Antibody Fv variants against the transcriptional repressor NrdR from Mycobacteriaceae

Target sequence: METAVLAVVKRSGVTEPFSREKVIKGVRRACQGRQVDDDALNLLAQQVEDAVRAAGSPEVPSNEVGLAILGPLRDLDEVAYLRFASVYRSFSSAADFEREIEALRAHRGVSSA

Starting heavy (HC) and light (LC) chains, each numbered sequentially: VH: QVQLQESGPGLVKPSETLSLTCTVSGSSISKYGFHWVRQPPGKGLEGLGVINKKGEAYYNSALMSRVTISKDNSKSQVSLKMSSLTAADTAVYYCARADKGITAGVWGQGTTVTVSS VL: DIQMTQSPSSLSASLGDRVTISCSASQGYLDDLNWYQQKPDGTVKLLIYYDDKLYSGVPSRFSGSGSGTDYTLTISSLQPEDIATYYCQQDFDDILTFGGGTKLEIK

The structures and binding outcomes here all come from computer prediction, not from measurement.

1. HC Lys53→His/Asp99→Ser is predicted to stabilize the complex and becomes the working design. Lys53 has no steady target contact, while His53 just reaches target Gly13. Position 99 only grazes target Val14 either way, so the contacts do little to explain the gain.

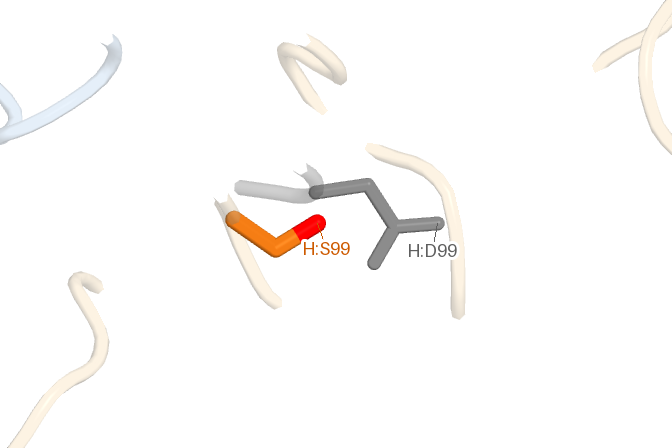
HC Asp99→Ser, with no target residue near enough to draw; close-ups show old side chains in gray, new ones in orange and target residues in blue. Throughout, dashed lines are the polar contacts of just the one model drawn; a bond that most other predictions lack is treated as absent in the text.

2. Adding HC Ala98→Asn gives a better predicted binder, so it is kept too. In CDR-H3, alanine hardly reaches target Val14, but asparagine rests against it, probably filling space that the methyl group leaves empty.

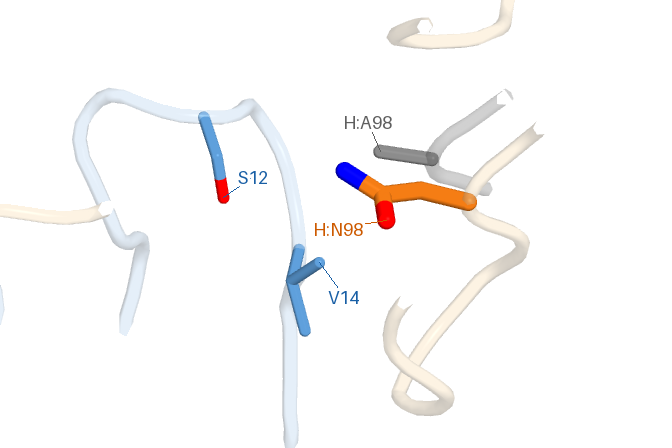
HC Ala98→Asn with target Ser12 and Val14.

3. With LC Tyr29→Lys/Asp32→Arg, predicted binding is much weaker. The CDR-L1 tyrosine lies against target Gly26, Arg29, Ala30, Arg83, Phe84, Val87 and Tyr88, whereas lysine finds no lasting contact, and neighboring LC Leu30 loses much of its packing. LC Arg32 pairs with target Glu16 but puts positive charge near target Lys10 and Lys22. Either change could be costly.

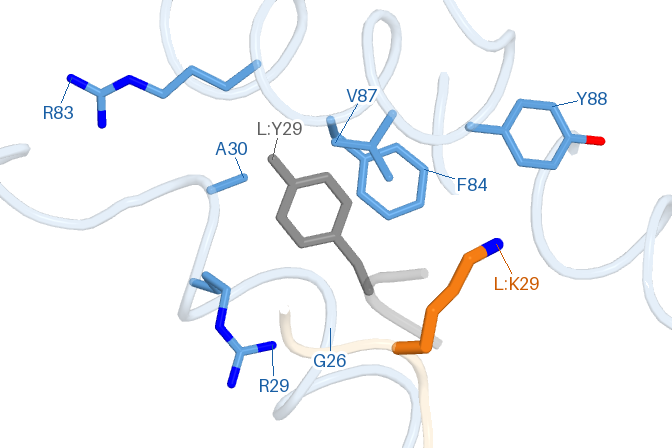
LC Tyr29→Lys with target Gly26, Arg29, Ala30, Arg83, Phe84, Val87 and Tyr88.

4. HC Gly33→Tyr/LC Asp31→Gln is predicted to destabilize the complex severely. Originally Gly33 sits close to target Ser12 and Asp31 forms a salt bridge with target Lys10. The mutant cannot be placed reliably, so there are no new contacts to interpret.

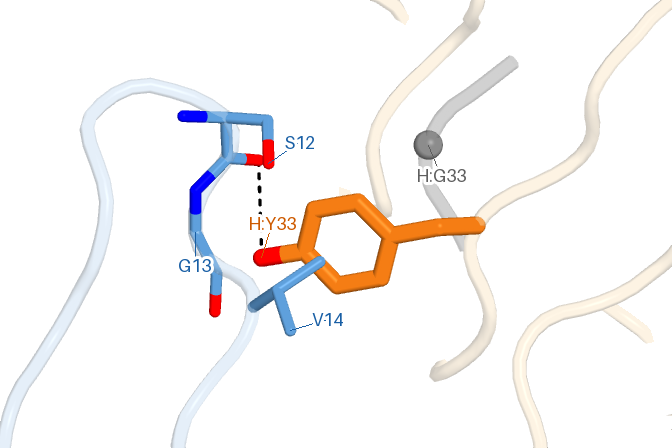
HC Gly33→Tyr with target Ser12, Gly13 and Val14.

5. LC Tyr50→Lys/Asp94→Gln leaves predicted binding about the same and is not kept. Lys50 makes a salt bridge with target Glu16, which tyrosine only brushes. Gln94, however, gives up the aspartate's salt bridge, hydrogen bond and packing with target Arg11. The gain and loss may cancel.

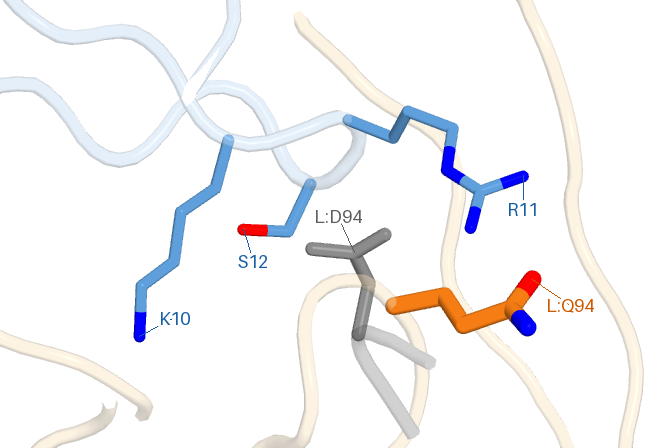
LC Asp94→Gln with target Lys10, Arg11 and Ser12.

6. LC Tyr29→Arg/Leu30→Trp is a far poorer predicted binder. Arginine retains only a glancing contact with target Val87. Tryptophan takes over part of the tyrosine's surface, but abandons leucine's contacts with target Val65, Ile69 and Tyr88. The large ring apparently cannot stand in for the original pair.

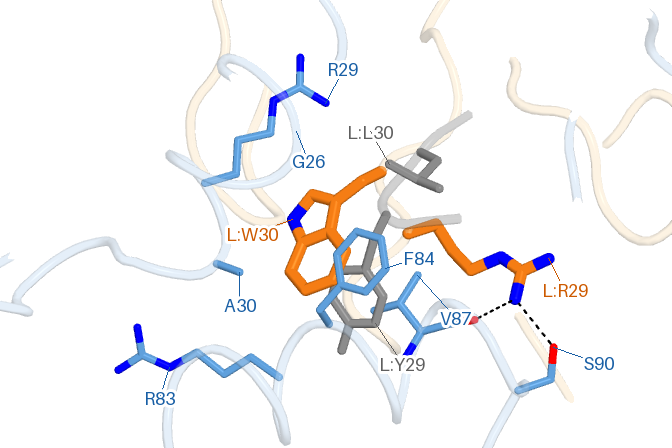
LC Tyr29→Arg/Leu30→Trp near target Arg29, Ala30, Phe84 and Val87, with the old binder overlaid on the new pose.

7. Predicted binding is stronger with HC Gly101→Thr/LC Asp93→Asn, and both join the working design. Threonine, like glycine, only skims target Val14 and Thr15, and Asn93 loses a backbone hydrogen bond to target Arg11. Elsewhere, the backbone of LC Gly28 gains a bond to target Arg29, while that of LC Leu30 loses one to target Tyr88. No clear cause emerges from these contacts.

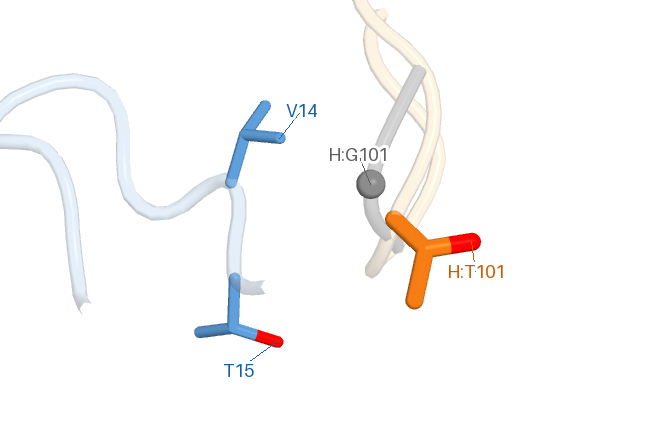
HC Gly101→Thr with target Val14 and Thr15.

8. HC Gly33→Tyr/Asn98→His sharply weakens predicted binding. Tyr33 packs against target Val14 and bonds to the backbone of target Gly13, but His98 largely loses Val14, and HC Val50 and Asn52 let go of the target's Arg11–Ser12 loop. Both mutants containing Tyr33 fare badly, suggesting that a ring crowds this spot, though neither tests it alone.

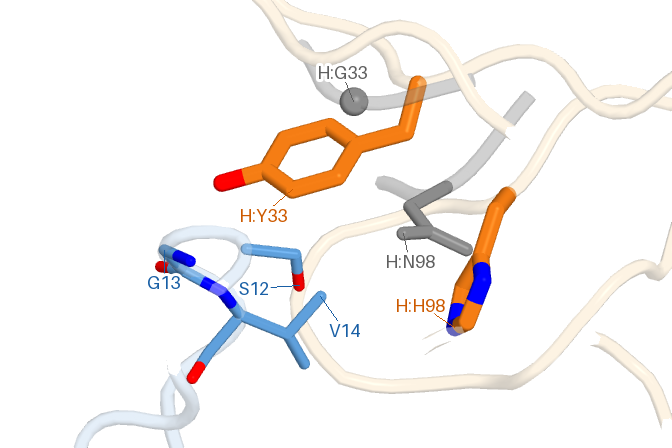
HC Gly33→Tyr/Asn98→His with target Ser12, Gly13 and Val14.

9. HC Thr101→Ser/Thr103→Val makes no appreciable difference to predicted binding, so the threonines stay. Serine remains at the fringe of target Val14 and Thr15. Valine packs more closely on Val14, as suits a nonpolar side chain, but the pair brings no net benefit.

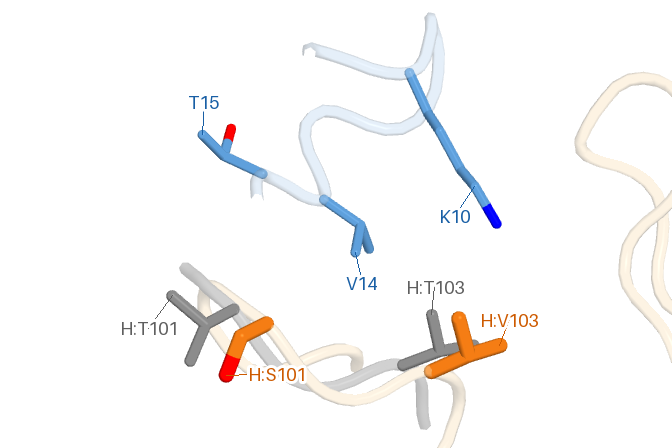
HC Thr101→Ser/Thr103→Val with target Lys10, Val14 and Thr15.

10. LC Asp32→Asn is predicted to be neutral and is not adopted. Aspartate forms a salt bridge with target Lys22 but sits near the like charge of target Glu16. Asparagine hydrogen-bonds to both, plausibly trading away attraction and repulsion in equal measure.

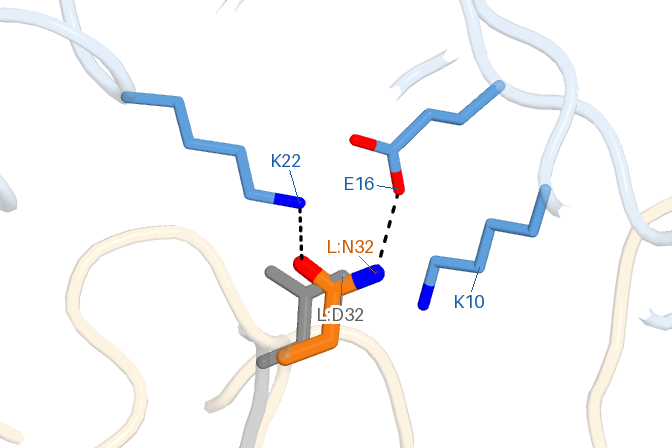
LC Asp32→Asn with target Lys10, Glu16 and Lys22.

11. After HC Ile29→Val, predicted binding is essentially unchanged, and isoleucine stays. Neither side chain makes steady contact with the target, which fits the lack of effect.

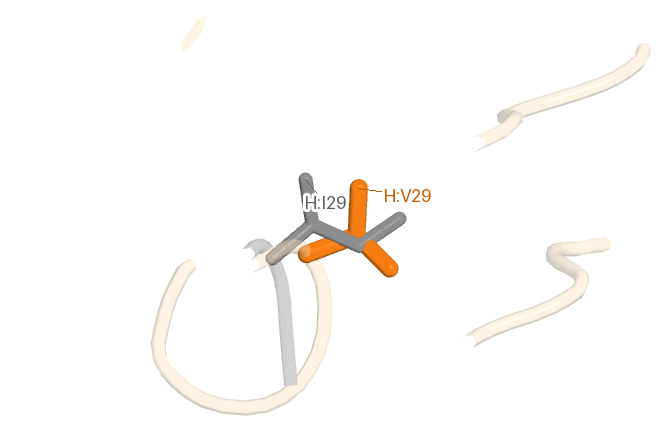
HC Ile29→Val, with no target residue close enough to show.

12. LC Asp51→Ser is predicted to destabilize the complex. This CDR-L2 aspartate forms salt bridges with target Lys25 and Arg29, while the short, neutral serine holds neither. The LC Tyr29 backbone also loses its bond to target Arg29. The negative charge probably helps secure the light chain against this basic helix.

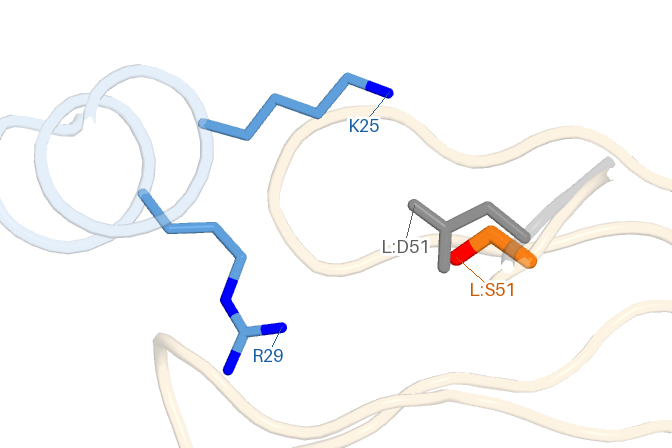
LC Asp51→Ser with target Lys25 and Arg29.

13. LC Asn93→Gln yields a comparable predicted binder and is not carried forward. Position 93 regains its hydrogen bond to target Arg11, but through the backbone, so the longer amide seems to offer little of its own.

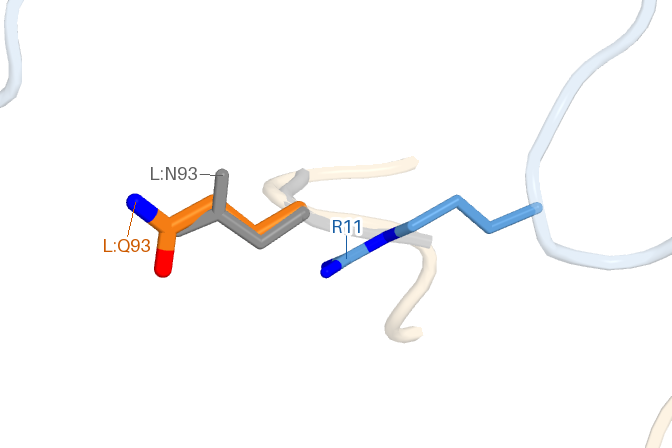
LC Asn93→Gln with target Arg11.

14. Predicted binding is weaker with LC Leu30→Phe. Leucine nestles among target Val65, Ile69, Phe84 and Tyr88, whereas phenylalanine makes only slight contact with Tyr88. LC framework residues Thr69 and Tyr71 also lose hydrogen bonds to the target. Both side chains are hydrophobic, so shape is the likely problem.

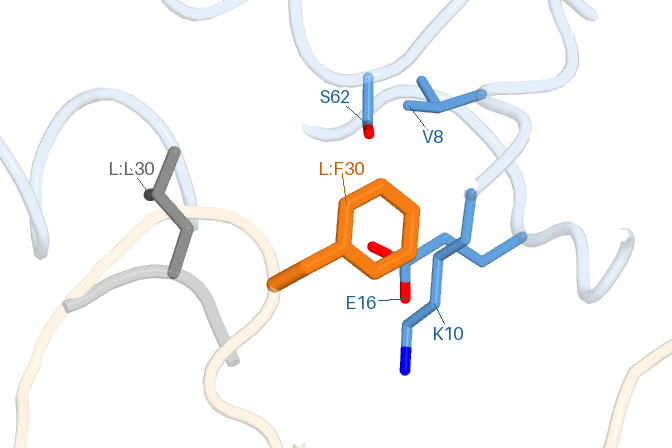
LC Leu30→Phe near target Val8, Lys10, Glu16 and Ser62, with the old binder overlaid on the new pose.

15. LC Tyr29→Leu/Asp31→Glu is predicted to destabilize the complex greatly. Leucine keeps none of the tyrosine's contacts, hinting that hydrophobicity alone is not enough. Glu31 leans on target Lys25, and the backbone bonds from LC positions 28, 29, 31 and 68 to target Arg29 disappear.

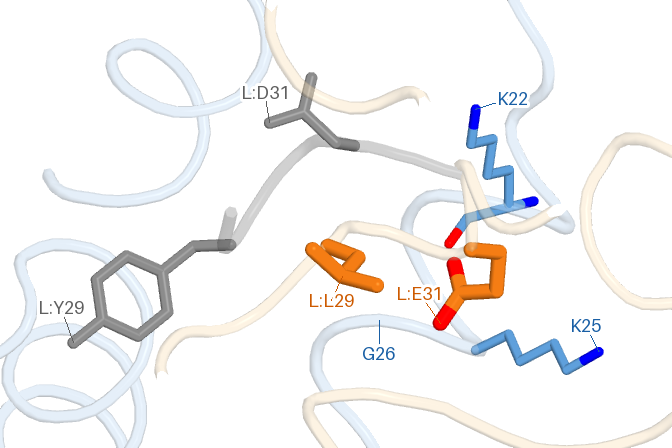
LC Tyr29→Leu/Asp31→Glu near target Lys22, Lys25 and Gly26, with the old binder overlaid on the new pose.

16. HC Asn52→Ser/Thr103→Tyr is a poorer predicted binder. Serine still touches target Ser12 but lacks asparagine's hydrogen bond to the target Arg11 backbone, and HC Val50 slips off Ser12. Tyr103 adds packing on target Lys10 and Val14. A looser hold on the loop may be responsible, though the tyrosine's bulk cannot be ruled out.

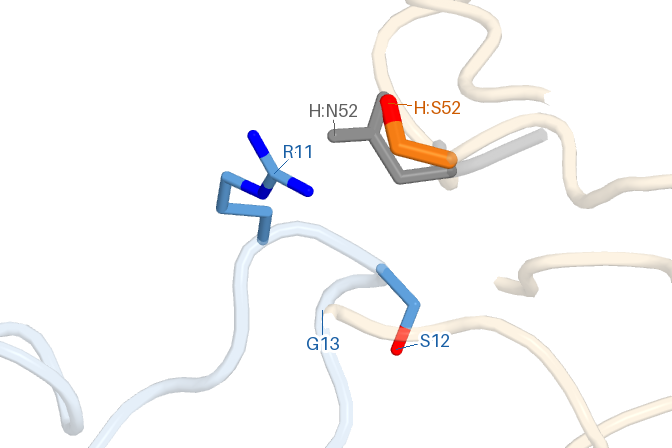
HC Asn52→Ser with target Arg11, Ser12 and Gly13.

17. With HC Lys100→Asn/LC Asp31→Tyr, predicted binding holds about level, and the working design stands. Asn100 preserves the backbone-to-backbone bond with target Thr15, which needs no particular side chain. Tyr31 packs against target Arg29 in place of a backbone hydrogen bond, perhaps offsetting bonds lost nearby.

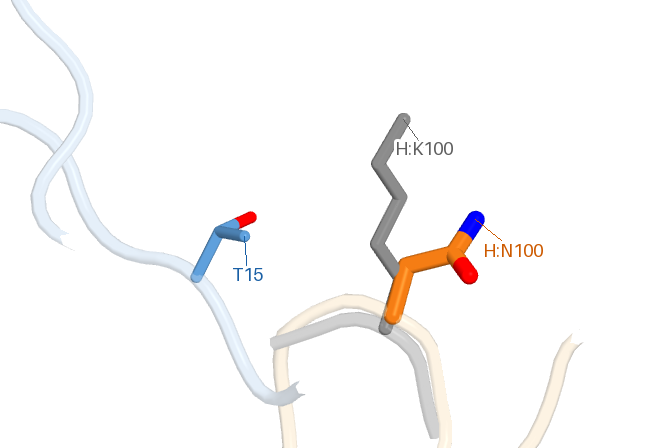
HC Lys100→Asn with target Thr15.

18. LC Tyr29→Glu weakens predicted binding. Glutamate retains the backbone bond to target Arg29 and packing on Val87, but loses target Gly26, Ala30, Arg83 and Phe84. Even with arginines nearby it forms no salt bridge, suggesting that the broad ring matters more here than charge.

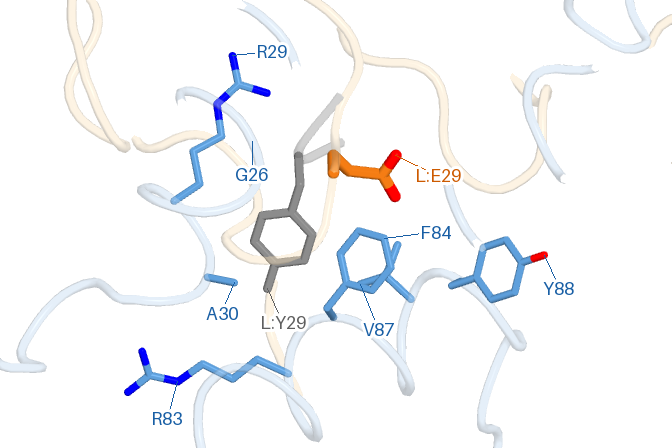
LC Tyr29→Glu with target Gly26, Arg29, Ala30, Arg83, Phe84, Val87 and Tyr88.

The best design overall is mutant 7, carrying HC Lys53→His/Ala98→Asn/Asp99→Ser/Gly101→Thr and LC Asp93→Asn. It is a much better predicted binder than the starting Fv, with moderate confidence in the modelled interface.

Final sequences: VH: QVQLQESGPGLVKPSETLSLTCTVSGSSISKYGFHWVRQPPGKGLEGLGVINHKGEAYYNSALMSRVTISKDNSKSQVSLKMSSLTAADTAVYYCARNSKTITAGVWGQGTTVTVSS VL: DIQMTQSPSSLSASLGDRVTISCSASQGYLDDLNWYQQKPDGTVKLLIYYDDKLYSGVPSRFSGSGSGTDYTLTISSLQPEDIATYYCQQDFNDILTFGGGTKLEIK

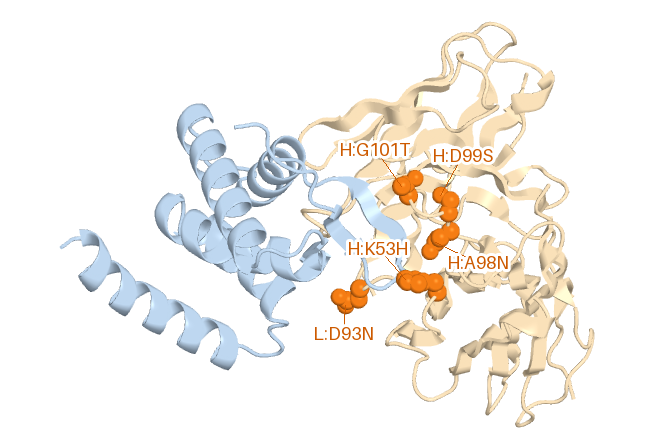
The final complex, with the target in pale blue, the binder in pale orange and side chains that differ from the start as orange spheres.

On the target's helices, the predictions favor a broad aromatic ring at LC 29, a branched aliphatic side chain at LC 30 and a negative charge at LC 51 facing target Lys25 and Arg29. Tyr, Leu and Asp fill those roles, and each has a single-change mutant supporting it. LC 32, between opposite target charges, accepts either Asp or Asn.

Along the target's Lys10–Thr15 stretch, they favor Asn over Ala at HC 98, against Val14. Less directly, they support a small residue at HC 33 and a backbone-bonding Asn at HC 52. LC Asp91 and Asp94 pair with target Lys10 and Arg11, though neither is tested alone, while LC 93 and HC 100 appear more tolerant.

The changes to avoid are those that remove the ring at LC 29, put one at LC 30 or, probably, HC 33, or neutralize LC 51. In these models, a new contact is seldom worth much if it dislodges existing ones.